The target is a DUF2218 domain-containing protein from Kribbella, possibly a single domain of it.

Target sequence: MPALEAHVETPRADRYRSQLTSHLSHGPGGLQVVSESADELVVDLGTATWTIRSTPDHLILHLEADDPGALEQQSTRVAHRVEQLGRRDSLAVVWAAVG

Starting antibody Fv, numbered sequentially along each chain: VH: EVQLQQSGTVLARPGASVKMSCKASGYTFNDLDMHWVKQRPGQGLEWIGTILVDFGLISYNQKFKGKAKLTAVTSASTAYMEVSSLTNEDSAVYYCTRSEFVTPWGMEYWGQGTSVTVSS VL: DVLMTQTPLSLPVSLGDQASISCRSSQSLVDSNGDTYLEWYLQKPGQSPKLLIYKASDRASGVPDRFSGSGSGTDFTLKISRVEAEDLGVYYCFQTLTTATFGGGTKLEIK

Predicted starting complex, target first:
Amino acid sequence: MPALEAHVETPRADRYRSQLTSHLSHGPGGLQVVSESADELVVDLGTATWTIRSTPDHLILHLEADDPGALEQQSTRVAHRVEQLGRRDSLAVVWAAVG
Amino acid sequence: EVQLQQSGTVLARPGASVKMSCKASGYTFNDLDMHWVKQRPGQGLEWIGTILVDFGLISYNQKFKGKAKLTAVTSASTAYMEVSSLTNEDSAVYYCTRSEFVTPWGMEYWGQGTSVTVSS
Amino acid sequence: DVLMTQTPLSLPVSLGDQASISCRSSQSLVDSNGDTYLEWYLQKPGQSPKLLIYKASDRASGVPDRFSGSGSGTDFTLKISRVEAEDLGVYYCFQTLTTATFGGGTKLEIK
Repeated sequence: MPALEAHVETPRADRYRSQLTSHLSHGPGGLQVVSESADELVVDLGTATWTIRSTPDHLILHLEADDPGALEQQSTRVAHRVEQLGRRDSLAVVWAAVG
Repeated sequence: EVQLQQSGTVLARPGASVKMSCKASGYTFNDLDMHWVKQRPGQGLEWIGTILVDFGLISYNQKFKGKAKLTAVTSASTAYMEVSSLTNEDSAVYYCTRSEFVTPWGMEYWGQGTSVTVSS
Repeated sequence: DVLMTQTPLSLPVSLGDQASISCRSSQSLVDSNGDTYLEWYLQKPGQSPKLLIYKASDRASGVPDRFSGSGSGTDFTLKISRVEAEDLGVYYCFQTLTTATFGGGTKLEIK
């Protein structure tokens, strides 16, 4: 089960997760939410499952997919979206294999 | 500033298809949502669907599944909608409209509309 | 599917009057963060729609403060404190909690 995880250091992790919840879960183009809680959002990207968790000092991104090619493709898209949202804080997403 | 330029007026026959375009320009990234809205003459607005350009994922109003097909070419900042099996009910103005990821609430930018007339 | 019902269908006013437009959804438009996914649009004759209000009560950029949105859950109101000629047109509410649905529209017109 291929998976990637990134730990993005920020004192505003809760704020970023909340913004992602609003941007991704709802609106005309909202993604299918698998689960949602105070500190975690799980969404279905079709070819991958994206988990967004926040702690006081880290935004934690987890991607898993059955197909390694889909995992790599979605990891690039997820990183881009998060880095754009966090441009003011210079957020950088660096993926590591899980396992 | 963001601008949405839509393709020109279409005169079409019943049973044909039309593919219209919406080109975004300005200083924003091409990872924003693109929405499509239908308005028949003298009628209200109907949301057709939305494409998440960066993810390539599409959400359709169930009424328009199989009738409308949304696509995008991100390198060209252009979204497309194809409406198939045209009937008189498809005669309408079609708008593209856009929200931004940073301020995702609201369709802030609207194209000028593409008028489609279906006649025999 | 979320149904959106606007009343009235037509609202004749004199300039300077207060106007009030109602929108009702078939289910709550509030998410787990407490945000409300209700928007208002104005379409003037011959023009594309324009965003007035988002999150039920927040004015979009450049929208005069005579426009105010209120409501929660399923019942929403757009108020115009003093109607001006430029406010005439058709007003639509729009839900975006799950997919998206426009209301049927309310035409604001001079008596």

All structures and changes in binding described here were computed, and none was measured.

## Candidate 1: VL 33

VL p.Asn33Met was predicted to destabilize the complex. In CDR-L1, the asparagine had only grazed target Ser18, Thr21 and Ser22. The methionine variant could not be placed reliably on the target, but a longer, nonpolar side chain may suit this hydroxyl-rich helix surface poorly.

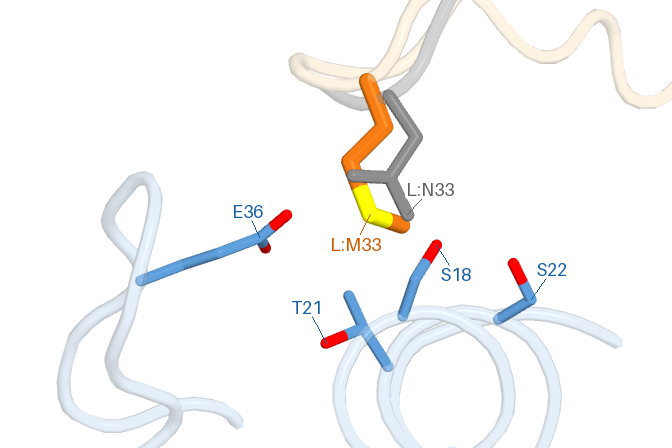
VL p.Asn33Met laid onto the earlier pose near target Ser18, Thr21 and Ser22, with the old side chain gray, the new one orange and target residues blue. Only one of the repeated predictions is pictured each time, with dashes for its possible hydrogen bonds; some don't hold up in repeat predictions, and the text doesn't count them.

## Candidate 2: VH 101

With VH p.Phe101Asp, predicted affinity fell sharply. This CDR-H3 phenylalanine had nestled among target Leu20, His23, Arg81 and Leu85, with a backbone hydrogen bond to His23. The variant's pose was uncertain. Aspartate probably gave up the ring's nonpolar contact while putting a charge beside the leucines.

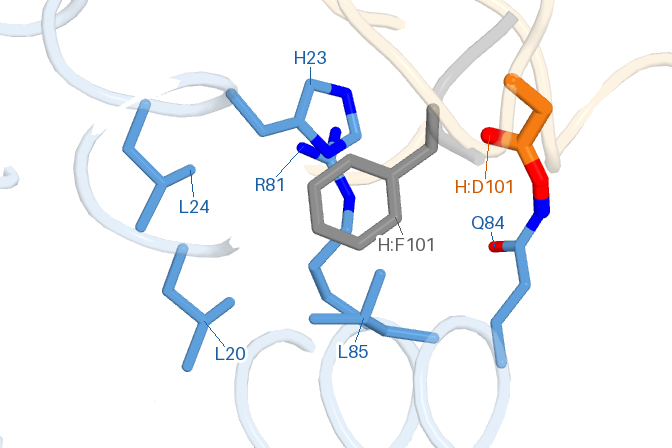
VH p.Phe101Asp with target Leu20, His23, Arg81 and Leu85.

## Candidate 3: VL 35, 37 and 94

VL p.Asp35Asn/p.Tyr37Met/p.Phe94Leu was predicted to be harmful. VL Asp35 had hydrogen-bonded to target Ser22, while the rings of VL Tyr37 and Phe94 lay against target His26 and Pro28, respectively. No dependable pose emerged, and the loss of a charge could not be separated from the loss of the rings.

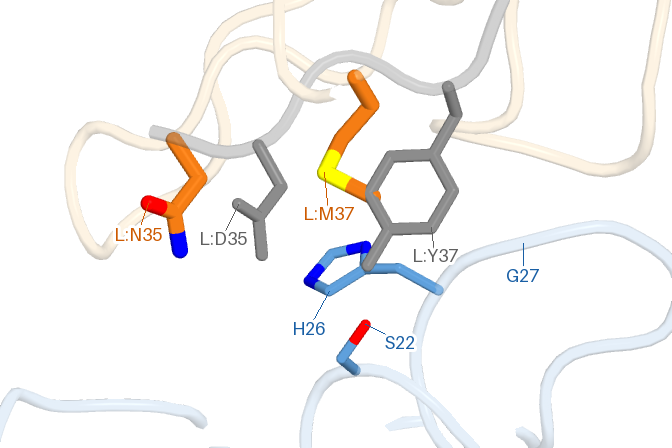
VL p.Asp35Asn/p.Tyr37Met with target Ser22, His26 and Gly27.

## Candidate 4: VL 33

Predicted affinity decreased steeply with VL p.Asn33Gln. Glutamine kept the amide of the asparagine that had brushed target Ser18, Thr21 and Ser22, yet the binding geometry became uncertain. Since methionine had also done poorly, extra length seemed a likelier problem than polarity, although such faint contacts did not explain so large an effect.

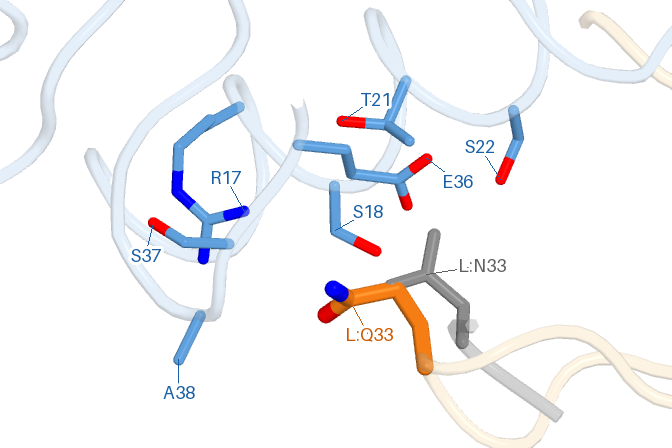
VL p.Asn33Gln with target Ser18, Thr21, Ser22 and Glu36.

## Candidate 5: VH 50

VH p.Thr50Asn was predicted to destabilize the complex severely. The CDR-H2 threonine had rested against Pro28 and Gly29 in the target's loop. The model could not position the variant with confidence. A compact, branched side chain may fit this close approach better than a more polar amide.

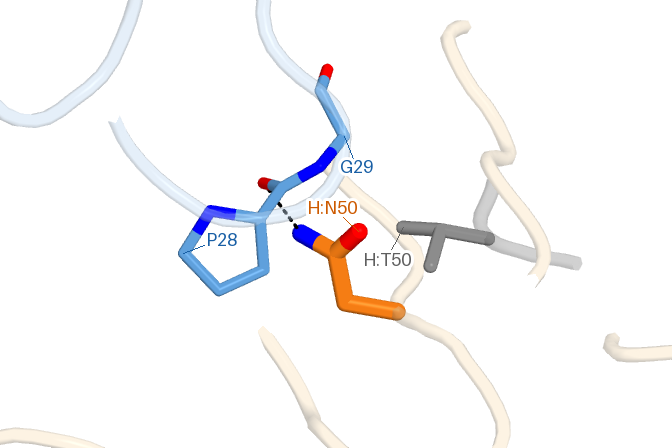
VH p.Thr50Asn with target Pro28 and Gly29.

## Candidate 6: VH 55

For VH p.Phe55Arg, the predicted fall in affinity was large. In CDR-H2, the phenylalanine had contacted target Leu45, Arg77 and Arg81, with a backbone hydrogen bond to Arg77. The new contacts could not be established. Arginine side chains offer nonpolar stems to lean on, but their charged tips would be expected to repel another arginine.

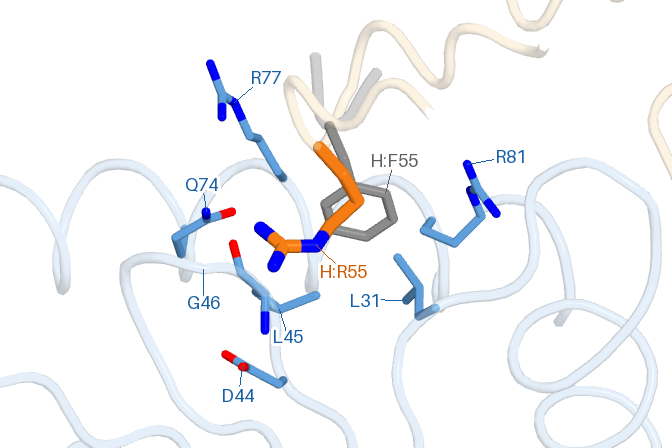
VH p.Phe55Arg laid onto the earlier pose near target Leu45, Arg77 and Arg81.

## Candidate 7: VL 35

On its own, VL p.Asp35Asn lowered predicted affinity. The CDR-L1 aspartate had hydrogen-bonded to target Ser22, and a neutral amide is generally a weaker acceptor than a carboxylate. That was a plausible cause, though the variant lacked a reliable pose. This mutation could therefore have contributed to candidate 3's result.

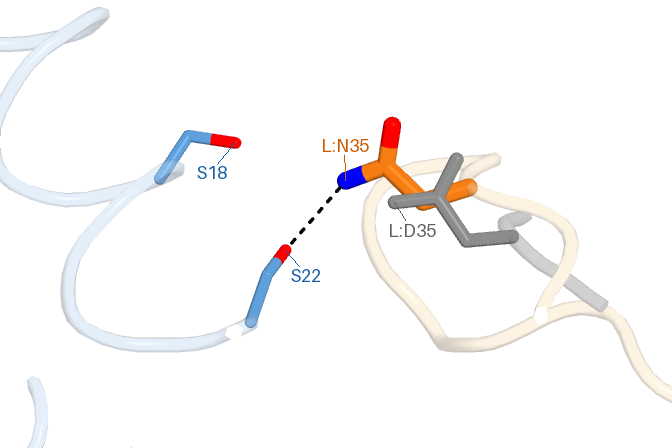
VL p.Asp35Asn with target Ser18 and Ser22.

## Candidate 8: VH 31 and 54, VL 96

The combination VH p.Asp31Ile/VH p.Asp54Gln/VL p.Thr96Tyr was predicted to be very harmful. VH Asp31 had hydrogen-bonded to target Gln84, and VH Asp54 had formed a salt bridge with target Arg81. VL Thr96 had fitted against target Gly27 and Pro28. Lost charge pairing or a bulky ring beside the loop could each have mattered, but the placement was unresolved and no mutation could be singled out.

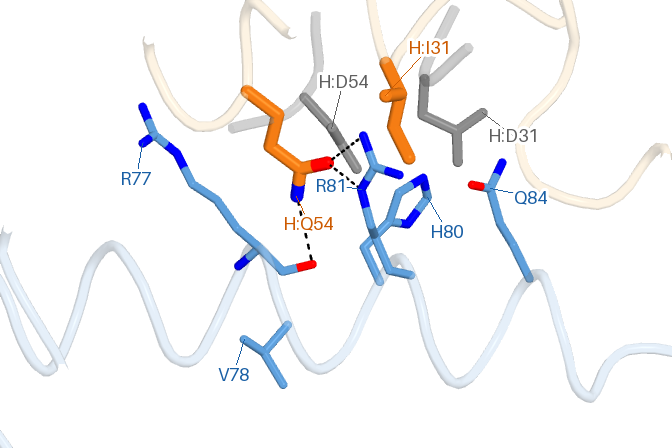
VH p.Asp31Ile/p.Asp54Gln with target Arg77, His80, Arg81 and Gln84.

## Candidate 9: VH 52

Predicted affinity dropped greatly with VH p.Leu52Gln. The CDR-H2 leucine had covered target Gly29 and Leu31, whereas the glutamine variant found no convincing pose. A flexible, polar side chain probably replaced that hydrophobic contact poorly.

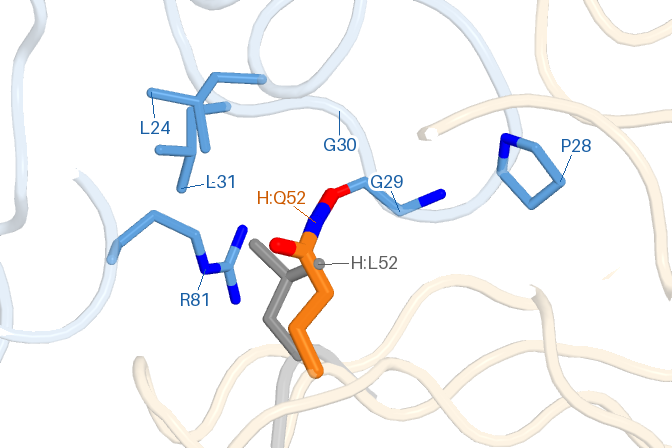
VH p.Leu52Gln with target Leu24, Gly29, Gly30 and Leu31.

## Candidate 10: VH 101, VL 31 and 96

VH p.Phe101Ile/VL p.Asp31Arg/VL p.Thr96Ile was predicted to destabilize the complex. The original residues had met, in that order, the target's helical surface around His23, its His26, and its Gly27 and Pro28. The new arrangement was uncertain. The setback was smaller than with aspartate at VH 101, consistent with a preference for nonpolar side chains there, but the accompanying mutations clouded the comparison.

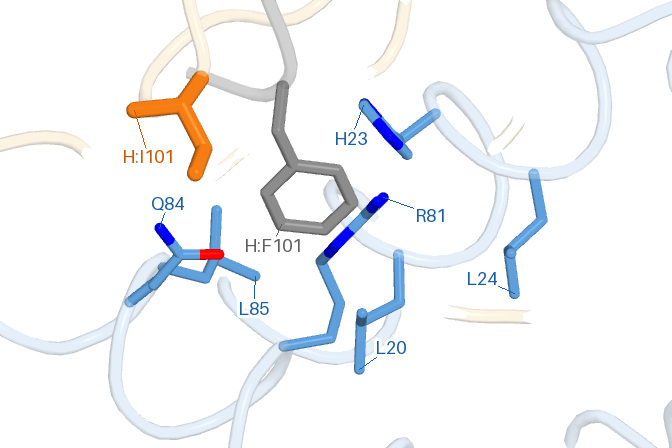
VH p.Phe101Ile with target Leu20, His23, Arg81 and Leu85.

## Candidate 11: VH 55

With VH p.Phe55Leu, predicted affinity rose sharply. Leucine kept the backbone hydrogen bond to target Arg77 and the contacts with Arg77 and Arg81, while exchanging target Leu45 for Val78. VH Asp54 and Phe101 also reached target His80. Some contacts disappeared, including the hydrogen bonds from VH Asp54 to target Arg77 and from VL Ser32 to target Glu36.

A smaller hydrophobic side chain apparently sat better against this helix, without the charge that arginine had brought. This candidate became the best design so far.

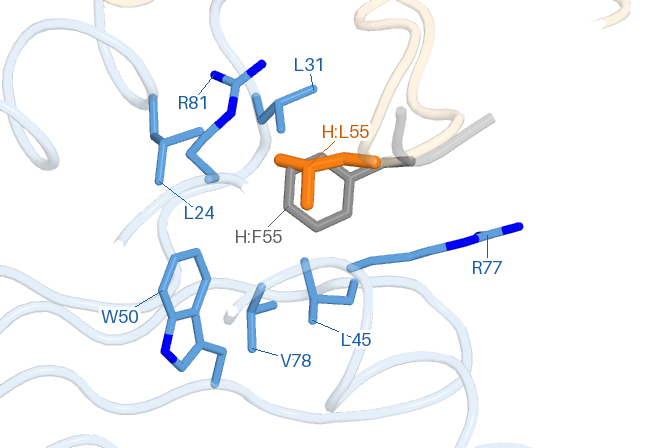
VH p.Phe55Leu with target Leu45, Arg77, Val78 and Arg81.

## Candidate 12: VH 31 and 52, VL 99

VH p.Asp31Asn/VH p.Leu52Tyr/VL p.Thr99Gly was predicted to stabilize the complex further. Where VH Leu52 had touched target Gly29, tyrosine reached target Leu24 and Leu31 and hydrogen-bonded to the Gly30 backbone. VL Thr99 in CDR-L3 had only skimmed the target loop, but glycine made a backbone-to-backbone hydrogen bond with its Gly29. VH Asn31 gave up the aspartate's hydrogen bond to target His80 and retained only faint contact there and at Gln84. VH Thr50 now hydrogen-bonded to the target Pro28 backbone.

Tyrosine offered a broad nonpolar face that glutamine had lacked, and glycine may have let the backbones approach, but neither was tested alone. All three mutations were carried forward into the new best design so far.

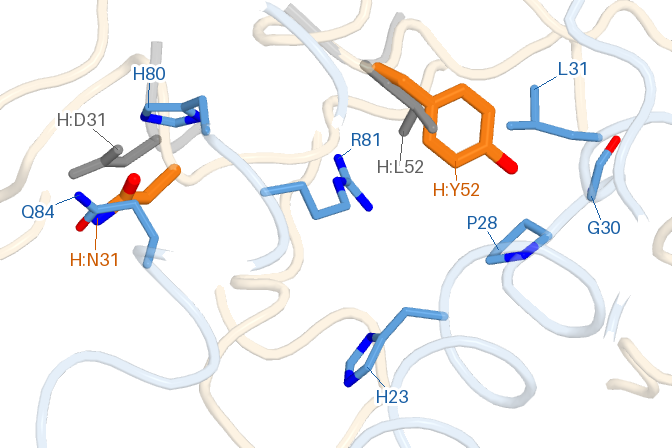
VH p.Asp31Asn/p.Leu52Tyr with target Gly30, Leu31, His80 and Gln84.

## Candidate 13: VH 57

VH p.Leu57Val was predicted to be harmless, with no clear benefit. Valine touched target Leu31 and Leu45 just as the CDR-H2 leucine had, suggesting that this hydrophobic patch accepted either size. Elsewhere, VL Asn33 gained a hydrogen bond to target Ser18 and VH Trp105 lost contact with target Ser22. The mutation was not kept.

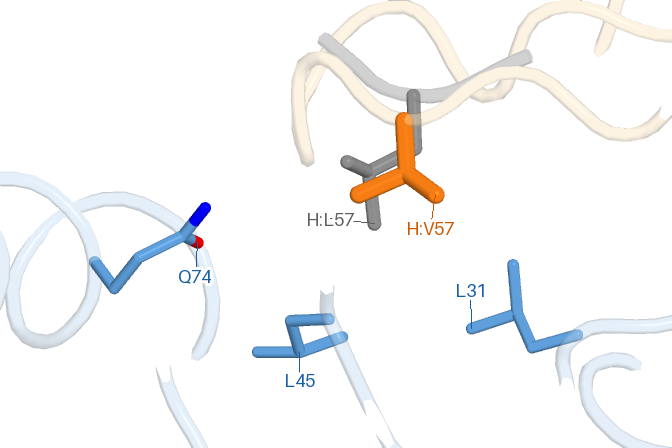
VH p.Leu57Val with target Leu31, Leu45 and Gln74.

## Candidate 14: VH 102

Predicted affinity was essentially unchanged by VH p.Val102Thr. The CDR-H3 valine had lain just within reach of target Gln84 and Leu85, and the similarly shaped threonine settled against Gln84. This position seemed peripheral enough to tolerate a hydroxyl group. Valine was retained.

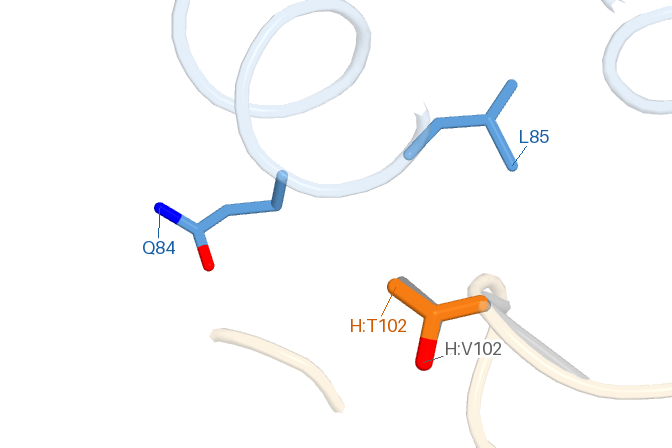
VH p.Val102Thr with target Gln84 and Leu85.

## Candidate 15: VH 33, VL 96 and 97

A large decrease in predicted affinity followed VH p.Asp33Tyr/VL p.Thr96Ser/VL p.Leu97Tyr. In CDR-H1, VH Asp33 had formed a salt bridge with target Arg81, while tyrosine instead lay against target Gly29. VL Ser96 stayed against target Gly27 and Pro28, its hydrogen bond moving from the His26 backbone to that of Gly27. VL Tyr97 preserved the leucine's contacts with target His26.

The lost salt bridge was the most evident suspect, though it was not isolated. VH Thr50 also lost its hydrogen bond to the target loop, and VH Tyr52 its contact with target Leu31.

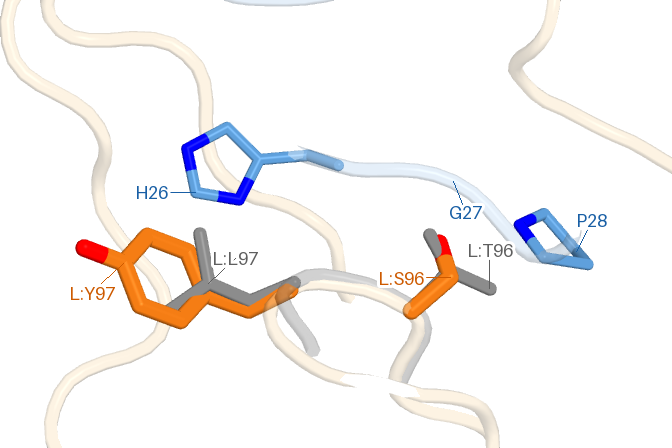
VL p.Thr96Ser/p.Leu97Tyr with target His26, Gly27 and Pro28, the old binder laid onto the new pose.

## Candidate 16: VH 54 and 59, VL 37

VH p.Asp54Pro/VH p.Ser59Asn/VL p.Tyr37Phe was predicted to be highly destabilizing. Each original residue had made a polar contact: VH Asp54 with target His80 and Arg81, VH Ser59 with the target Gly30 backbone, and VL Tyr37 with target Ser22. The variant could not be modelled confidently on the target. Proline removed a charge and may have distorted CDR-H2, and phenylalanine lacked the tyrosine hydroxyl, but the individual costs remained unknown.

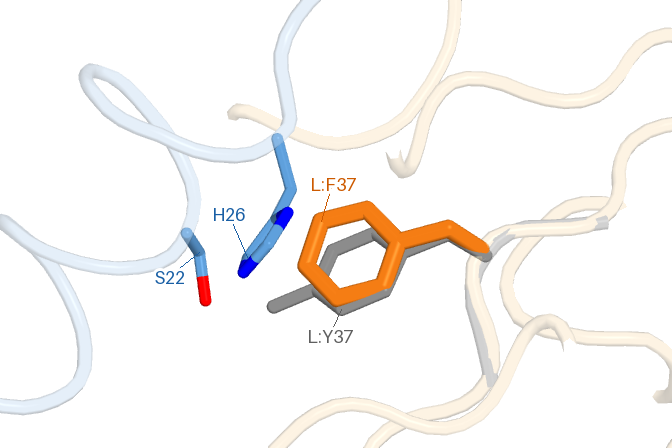
VL p.Tyr37Phe laid onto the earlier pose near target Ser22 and His26.

## Candidate 17: VL 100

Predicted affinity fell heavily with VL p.Ala100Gln. The CDR-L3 alanine had sat snugly against target Pro28, whereas glutamine made only glancing contact with His26 and Pro28, and the pose shifted. VH His35 lost target Pro28, VH Trp47 lost target Gly29, and VH Thr50 lost its hydrogen bond to the loop. The larger side chain probably crowded the loop out of its seat between VH and VL.

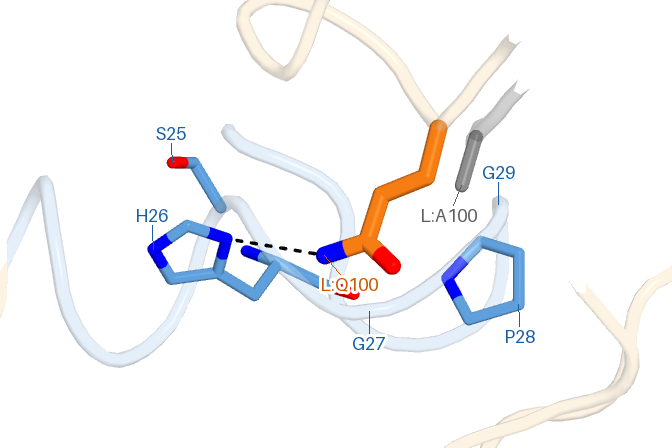
VL p.Ala100Gln with target His26, Gly27, Pro28 and Gly29.

## Candidate 18: VH 54

VH p.Asp54Ser was predicted to be strongly harmful. Serine still hydrogen-bonded to target Arg81, but the aspartate's salt bridge and its contacts with target His80 were gone. Neighboring VH Leu55 lost its hold on target Arg77, and VH Tyr52 no longer touched target Leu31. A neutral hydrogen bond was apparently no substitute for the carboxylate, which may also have helped position CDR-H2.

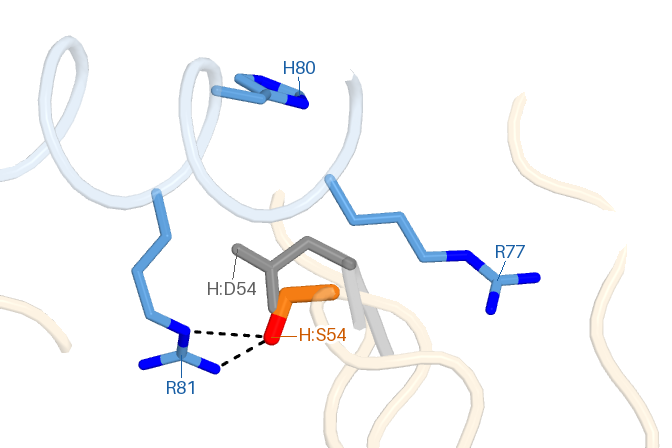
VH p.Asp54Ser with target Arg77, His80 and Arg81.

## The design and its target

The best design overall was candidate 12, which carried VH p.Asp31Asn/p.Leu52Tyr/p.Phe55Leu and VL p.Thr99Gly. Its predicted affinity was far above that of the starting design, and its interface was modelled with confidence.

Final sequence: VH: EVQLQQSGTVLARPGASVKMSCKASGYTFNNLDMHWVKQRPGQGLEWIGTIYVDLGLISYNQKFKGKAKLTAVTSASTAYMEVSSLTNEDSAVYYCTRSEFVTPWGMEYWGQGTSVTVSS VL: DVLMTQTPLSLPVSLGDQASISCRSSQSLVDSNGDTYLEWYLQKPGQSPKLLIYKASDRASGVPDRFSGSGSGTDFTLKISRVEAEDLGVYYCFQTLTGATFGGGTKLEIK

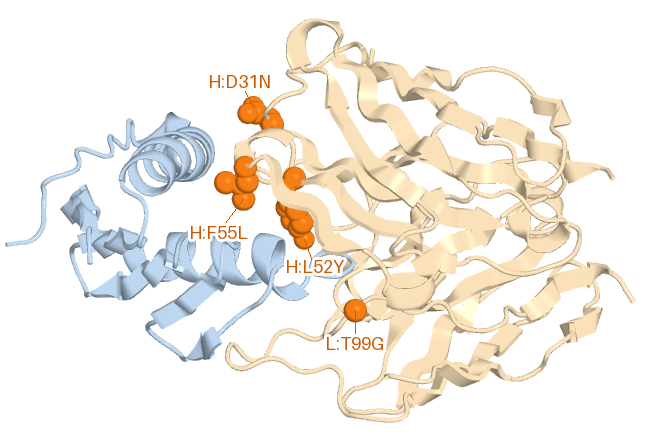
The whole final complex, with the target pale blue, the binder pale orange and side chains that differ from the start as orange spheres.

Along the target's Arg77 to Arg81 helix, the predictions favored acidic partners beside hydrophobic ones. VH Asp54 and Asp33 both paired with target Arg81, with the evidence firmest for Asp54. Leucine was preferred to phenylalanine at VH 55, where positive charge was best avoided. VH Phe101, against target His23 and Arg81, appeared to need its nonpolar bulk.

Around the target's Gly27 to Leu31 loop, the predictions favored a close fit and hydrogen bonds to the backbone. VH His35, VH Trp47, VL Phe94 and VL Thr96 cradled target Pro28, and replacing compact VH Thr50 or VL Ala100 with an amide was costly. VH Tyr52 and VL Gly99 were favored as part of a combination, while glutamine at VH 52 was disfavored.

Near target Ser22 and His26, the predictions supported keeping VL Asn33 short and VL Asp35 acidic, both tested only in the starting design. They also supported keeping VL Tyr37, although it was changed only alongside other mutations. The clearest room for variation lay at VH 57 and VH 102, where conservative substitutions left predicted affinity about the same.